Scientist: The target is a LysR family transcriptional regulator from Hungatella, possibly just one domain: MESQELRIFREVARAGSISKAAVHLGYVQSNVTARIRKLEEELNAVLLIRHSKGVTLTAEGERLLTASEDIIDRIDRAAAKIRDRKTFRIGASHTLSVSRLPLWLTAFQEQLPEMNLSVVTDSQDHLARYLAEGKADCAFLEAQYVTEEMETLASFQETLCIIAPYGCAEREMIQMPAIVNKIAACPYRARLLAWFQSHGVPAPRIIEMDTVEAILRSVELGMGISLLPASVLSERQNIVVTGELKMDPVRIFLSVCKGSSVRAAEILREIIINGAES

The starting minibinder is: MSVRREALEVYIFFQREYYRVMAEPERYDPELVSELKEVMERLNDALDEGDFEEFFRAAEEFIRVLRRIKR

Backbone model:
Amino acid sequence: MESQELRIFREVARAGSISKAAVHLGYVQSNVTARIRKLEEELNAVLLIRHSKGVTLTAEGERLLTASEDIIDRIDRAAAKIRDRKTFRIGASHTLSVSRLPLWLTAFQEQLPEMNLSVVTDSQDHLARYLAEGKADCAFLEAQYVTEEMETLASFQETLCIIAPYGCAEREMIQMPAIVNKIAACPYRARLLAWFQSHGVPAPRIIEMDTVEAILRSVELGMGISLLPASVLSERQNIVVTGELKMDPVRIFLSVCKGSSVRAAEILREIIINGAES
Amino acid sequence: MSVRREALEVYIFFQREYYRVMAEPERYDPELVSELKEVMERLNDALDEGDFEEFFRAAEEFIRVLRRIKR
């Protein structure tokens, strides 16, 4: 059973048609048909049912499709690491990428100056997917995004703080808009909204911003309040942070795929563990 | 698998359970919720200090408190 046969099968399943799959793959239709028949012979199973309007999967075909997607993804991840091993691809949240991560990567570059670095910033569910697909070599994830197919190398805590304009009293804060990330699933957004609810304001006015800098600037200008890791707040003088407004900390995990041997990730692990100043 | 990696895997399980409780803390005995918070702080401190003996002692306490909470 060859990986190319699995790829051809997957494309036929996705397209619902052998002729459409052949066009997408750049193959002659008879070659696609022959590859499917070979696969069926090797597995001693019927995988497709042909009819006048295309093809549908049998029960065995559905099971093979699920398995094929996993197998092909693992092969592609392995090949990508070999072809692009001179670039270390790191998945991180936006808050991490503008705070702790640059400090760690400065130390990383001193140790491994020939390594190219690429930071991918996205939501954590996308970062976990990028790791699984081989589009990232490591990712920084909260626990709910770490899967059984991952191995964790290090962790650190983020202290979360409610931030407000300078001179703002707590009773004024609960009357101000919540300045939040546009992504509804953002964990800081959810935590800020829960804070409002605990203070009797279950539906605060919402202001949505795309970037950490836009959020910080909006709070500085008096537009509203927000919730961010303390690590992004250094050197900001027009923002109030108090001990009473600190939230439960969040632990973030440096994760890789199980069985990956990523030397660059081990170097980053050592930098994080040895407590490079943050 | 190193002791640090074992501790991180255990911690991930506990953090998920902790957040499940803290999403609806009013459903539980407030004294037990407070105990769970204290043990969670011990787990975090032990990880940050690399004190894995203390980490696994706190992990045993976390399990004990969690079982009482789920009563």

Colleague: All structures and binding changes here come from a model's assessment of each variant's interface, not from measurement.

Scientist: What does R4E+Y11S+R16K do in the binder's first helix?

Colleague: R4 rests on the target's I273, near the like-charged R269. Y11 lies against target R251 and F253, and R16 hydrogen-bonds to the target backbone at A143 and V146. Computed binding goes up sharply, making this the current lead. E4 forms a salt bridge with R269, S11 touches only F253, and K16 keeps the V146 bond. Binder I12, Q15 and Y19 gain contacts with target T152, F253 and Q144, respectively. Turning repulsion into attraction probably helps, though the mutations share the credit.

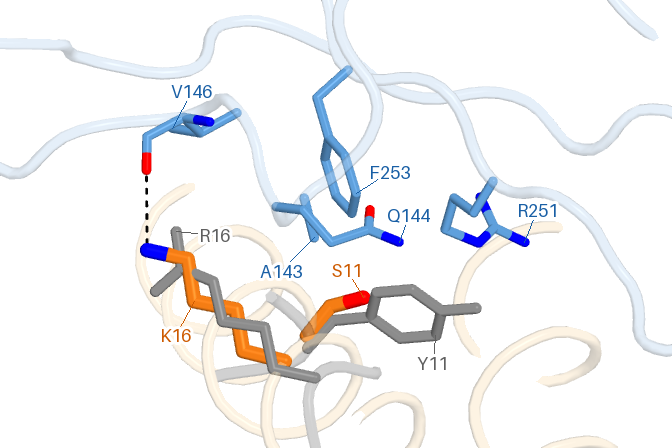
R16K and Y11S near target A143, V146, R251 and F253, with old side chains gray, new ones orange and target residues blue. Dashes in these pictures mark polar contacts in a single prediction; only those that persist from model to model count as bonds in the text.

Scientist: What about N44E, in the second helix?

Colleague: N44 nestles against target Q157 and R251, hydrogen-bonding to both. The predicted loss is large, and the binder can no longer be placed reliably. Glutamate is longer and lacks the amide's hydrogen-bond donor, which may disrupt that network.

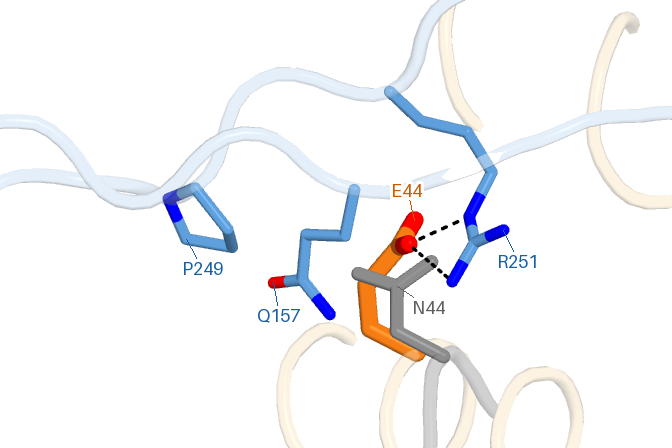
N44E beside target Q157 and R251.

Scientist: And Q15L+K16E+Y18R?

Colleague: Q15 contacts target A143 and F253, K16 bonds to the backbone of target V146, and Y18 hydrogen-bonds to target D248. This design ranks far worse, with an uncertain binding position. Glutamate cannot donate lysine's hydrogen bond, but any of the mutations could be responsible.

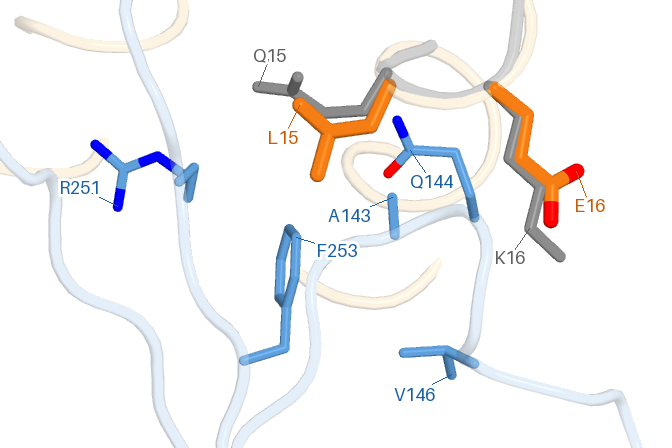
Q15L and K16E overlaid on the earlier design's pose, near target A143, V146 and F253.

Scientist: How does E4N fare?

Colleague: E4 pairs with the target's R269. Computed binding goes down. N4 finds no lasting partner, and binder L8 loses touch with target F253. This suggests that the negative charge is useful, beyond simply removing the original arginine.

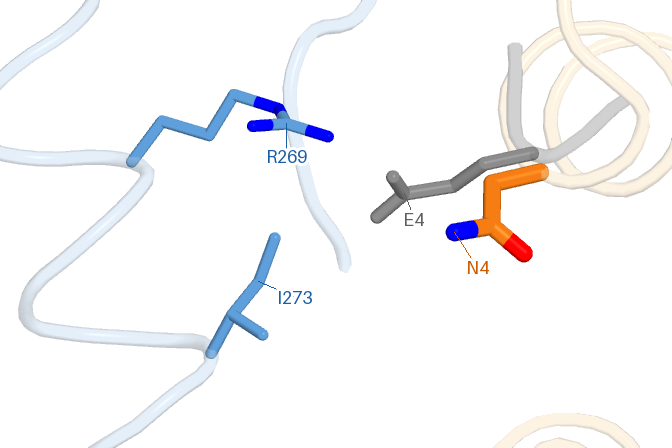
E4N near target R269 and I273.

Scientist: What happens with I63M?

Colleague: I63, in the third helix, has no consistent contact with the target. The design ranks better and becomes the current lead. M63 makes no consistent contact either, so the interface does not explain the gain.

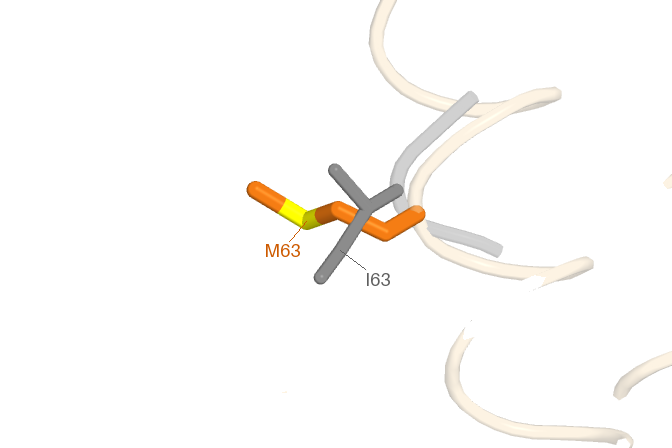
I63M, with no target residue close enough to show.

Scientist: And Y19H on that background?

Colleague: Y19 leans on Q144, in a target helix. The result is a large predicted loss. Histidine only grazes Q144, so the larger tyrosine ring may be needed to cover it.

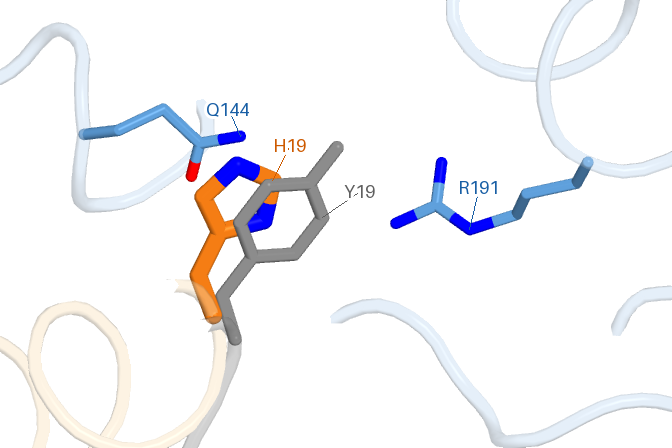
Y19H near target Q144 and R191.

Scientist: What about S11M+I12W+L47D?

Colleague: S11 touches target F253, I12 sits among target A143, V146, T152 and F253, and L47 lies against target R251. Computed binding falls steeply. M11 reaches R251, W12 bonds to the A143 backbone, and D47 forms a salt bridge with R251. However, binder K16 loses its V146 bond and binder N44 loses part of its hold on R251. The added bulk may displace more useful contacts than it creates.

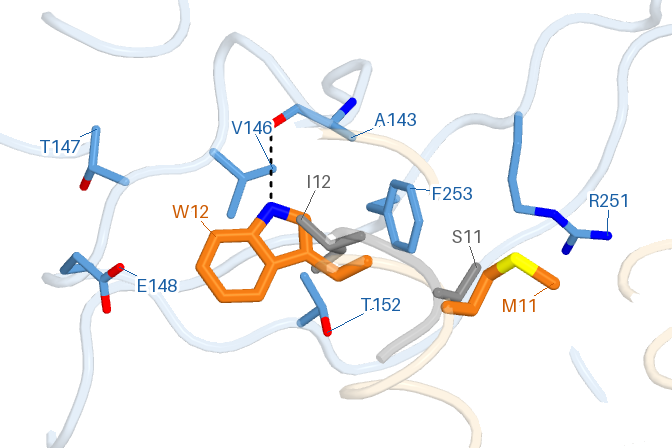
I12W and S11M among target A143, V146, T152, R251 and F253.

Scientist: How about R5K+S11F+Y19H?

Colleague: R5 forms salt bridges with target E151 and E266, while S11 and Y19 touch target F253 and Q144. It ranks much worse. K5 keeps only E151, H19 hardly reaches Q144, and F11 adds contact with R251, which binder N44 no longer rests against. Y19H is costly alone, so the other mutations cannot be judged separately.

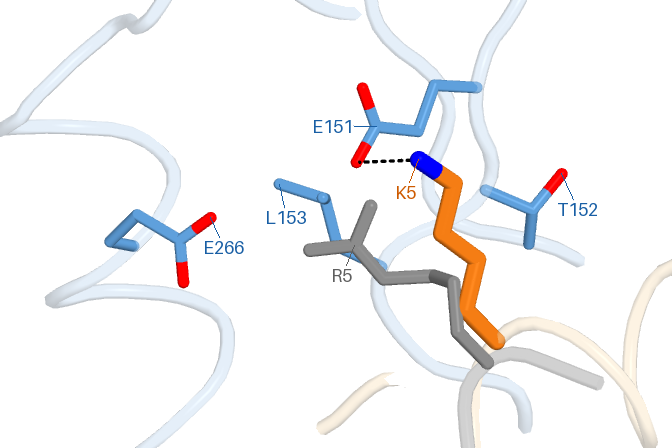
R5K near target E151 and E266.

Scientist: And E4Q+K16R+D48S?

Colleague: E4 pairs with target R269, and K16 bonds to the V146 backbone. D48, in the second helix, hydrogen-bonds to target Q157 and pairs with R251. The predicted loss is severe, leaving no dependable binding arrangement. Removing the charges that face both target arginines is a plausible cause.

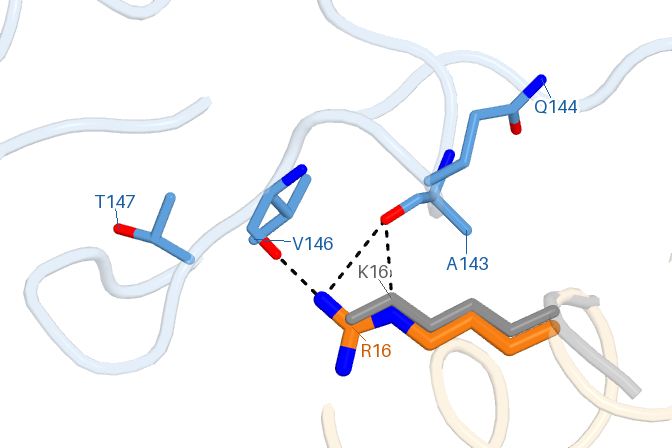
K16R near target A143, Q144 and V146.

Scientist: What does E4K+L8K+Y18Q do?

Colleague: Besides E4's bridge to target R269, this involves L8, lying along the target strand from T152 to A154, and Y18, bonded to target D248. Computed binding drops heavily, and the model cannot settle on a placement. K4 would restore repulsion with R269, and K8 would put charge where a nonpolar side chain fits, though neither effect is isolated.

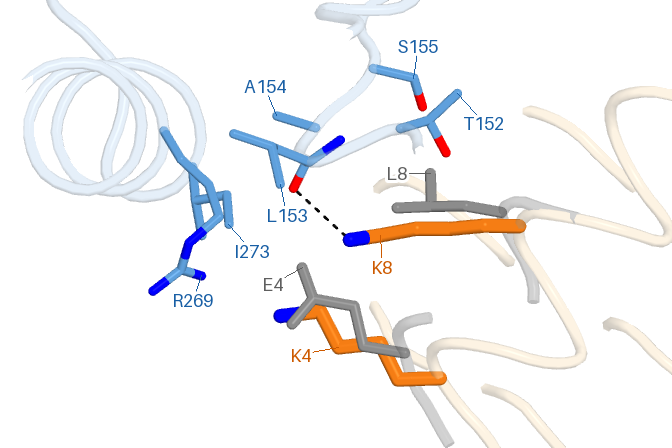
L8K and E4K near target T152, A154 and R269.

Scientist: And I12L+N44D+L47R?

Colleague: I12 occupies the patch around target V146 and F253, N44 bonds to target Q157 and R251, and L47 rests on R251. The design ranks far below the current lead, and its docking is unreliable. D44 lacks the amide donor, R47 may repel R251, and leucine's different branching could fit less well.

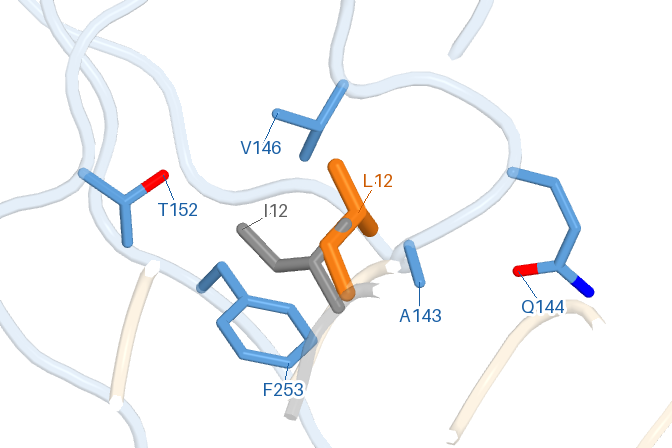
I12L overlaid on the earlier design's pose, near target A143, V146, T152 and F253.

Scientist: What about D48E alone?

Colleague: D48 engages the target's Q157 and R251. There is a large predicted loss, with no trustworthy position for the binder. The charge is unchanged, so the extra methylene probably spoils the geometry.

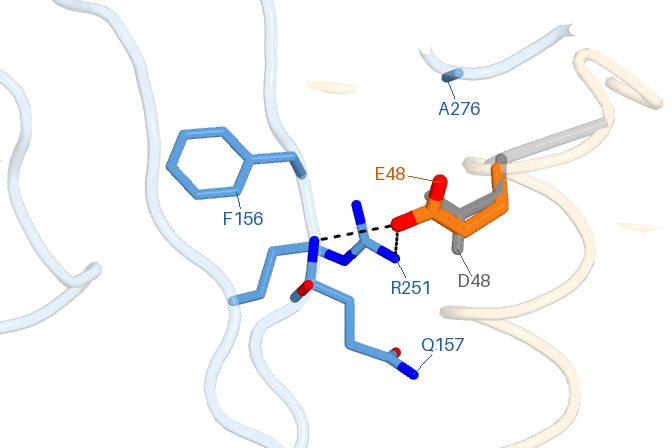
D48E beside target Q157 and R251.

Scientist: How does F13E+K37R+E41R fare?

Colleague: F13, in the first helix, and E41, in the second, have no lasting target contacts, while K37 just brushes target D248. Computed binding goes up, and this becomes the current lead. R37 lies against that loop aspartate and forms a salt bridge with it, while E13 and R41 still lack steady partners. The bridge is the likeliest explanation, but K37R is not tried alone.

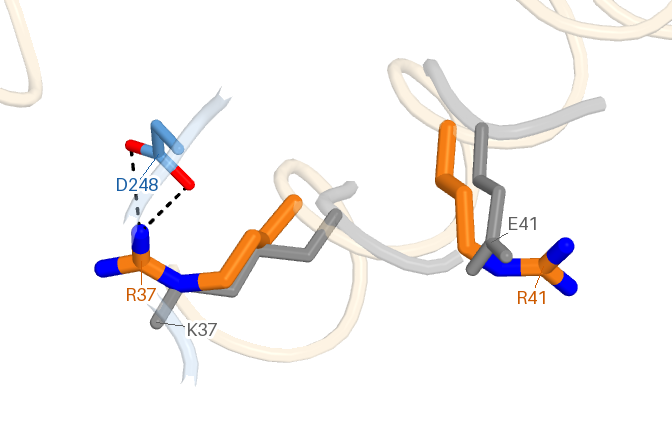
K37R and E41R with target D248.

Scientist: And S11V+I12T+D48K?

Colleague: S11 and I12 both touch target F253, I12 also meets A143, V146 and T152, and D48 pairs with target R251. This ranks much worse, and how it would bind is unclear. Lysine would face a like charge, and threonine offers less nonpolar surface, so both are suspects.

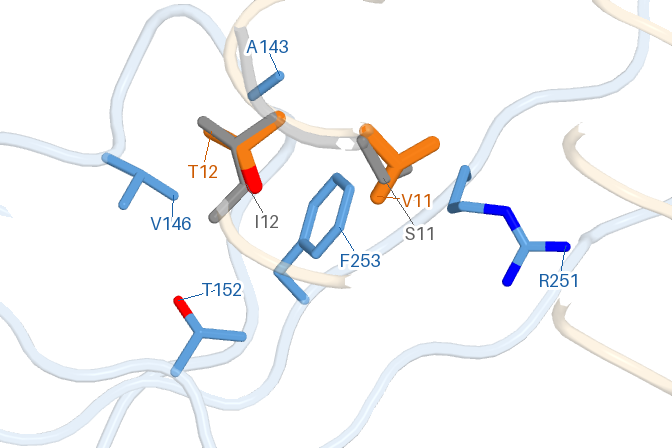
I12T and S11V overlaid on the earlier design's pose, near target V146, R251 and F253.

Scientist: What about A46L?

Colleague: A46, in the second helix, makes no regular target contact. Computed binding is essentially unchanged, so the current lead stays. Leucine does not engage the target either, which may explain the tolerance.

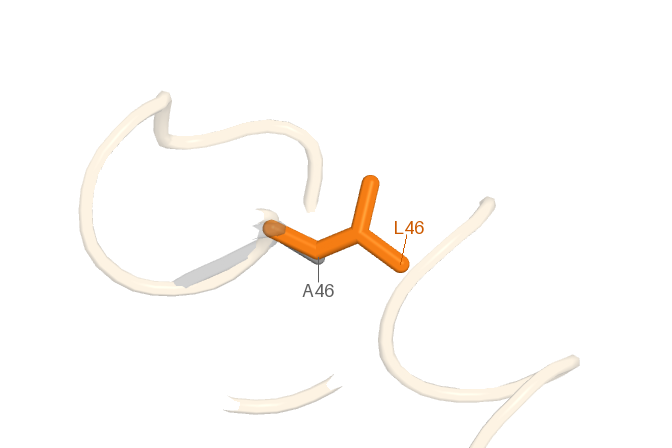
A46L, with no target residue near enough to draw.

Scientist: Which design is best overall?

Colleague: The one carrying R4E+Y11S+F13E+R16K+K37R+E41R+I63M. It ranks far better than the start, with a confidently predicted interface: MSVEREALEVSIEFQKEYYRVMAEPERYDPELVSELREVMRRLNDALDEGDFEEFFRAAEEFMRVLRRIKR

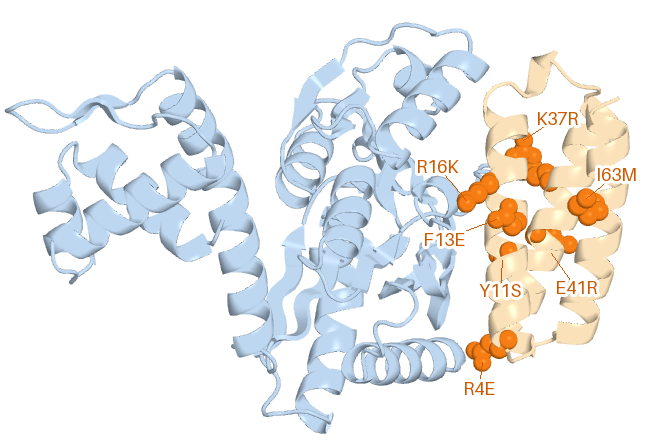
The final complex, with the target pale blue, the binder pale orange and side chains that differ from the start as orange spheres.

Scientist: So what does this target want from a binder?

Colleague: The predictions favor nonpolar L8 and I12 against the target surface around T152 and F253, with L47 against target R251. They favor complementary charges: binder E4 with R269, R5 with E151, D48 with R251 and probably R37 with D248. Shape matters too, with single mutations supporting tyrosine at binder position 19, asparagine at 44 and the short aspartate at 48.

Evidence from combined mutations is less certain, but favors a small residue at binder position 11 and keeping Q15 against target F253, K16 bonded to the V146 backbone and Y18 bonded to D248. It argues against bulk at binder positions 11 and 12, positive charges facing the target's arginines, and new contacts that come at the expense of the existing hydrogen bonds.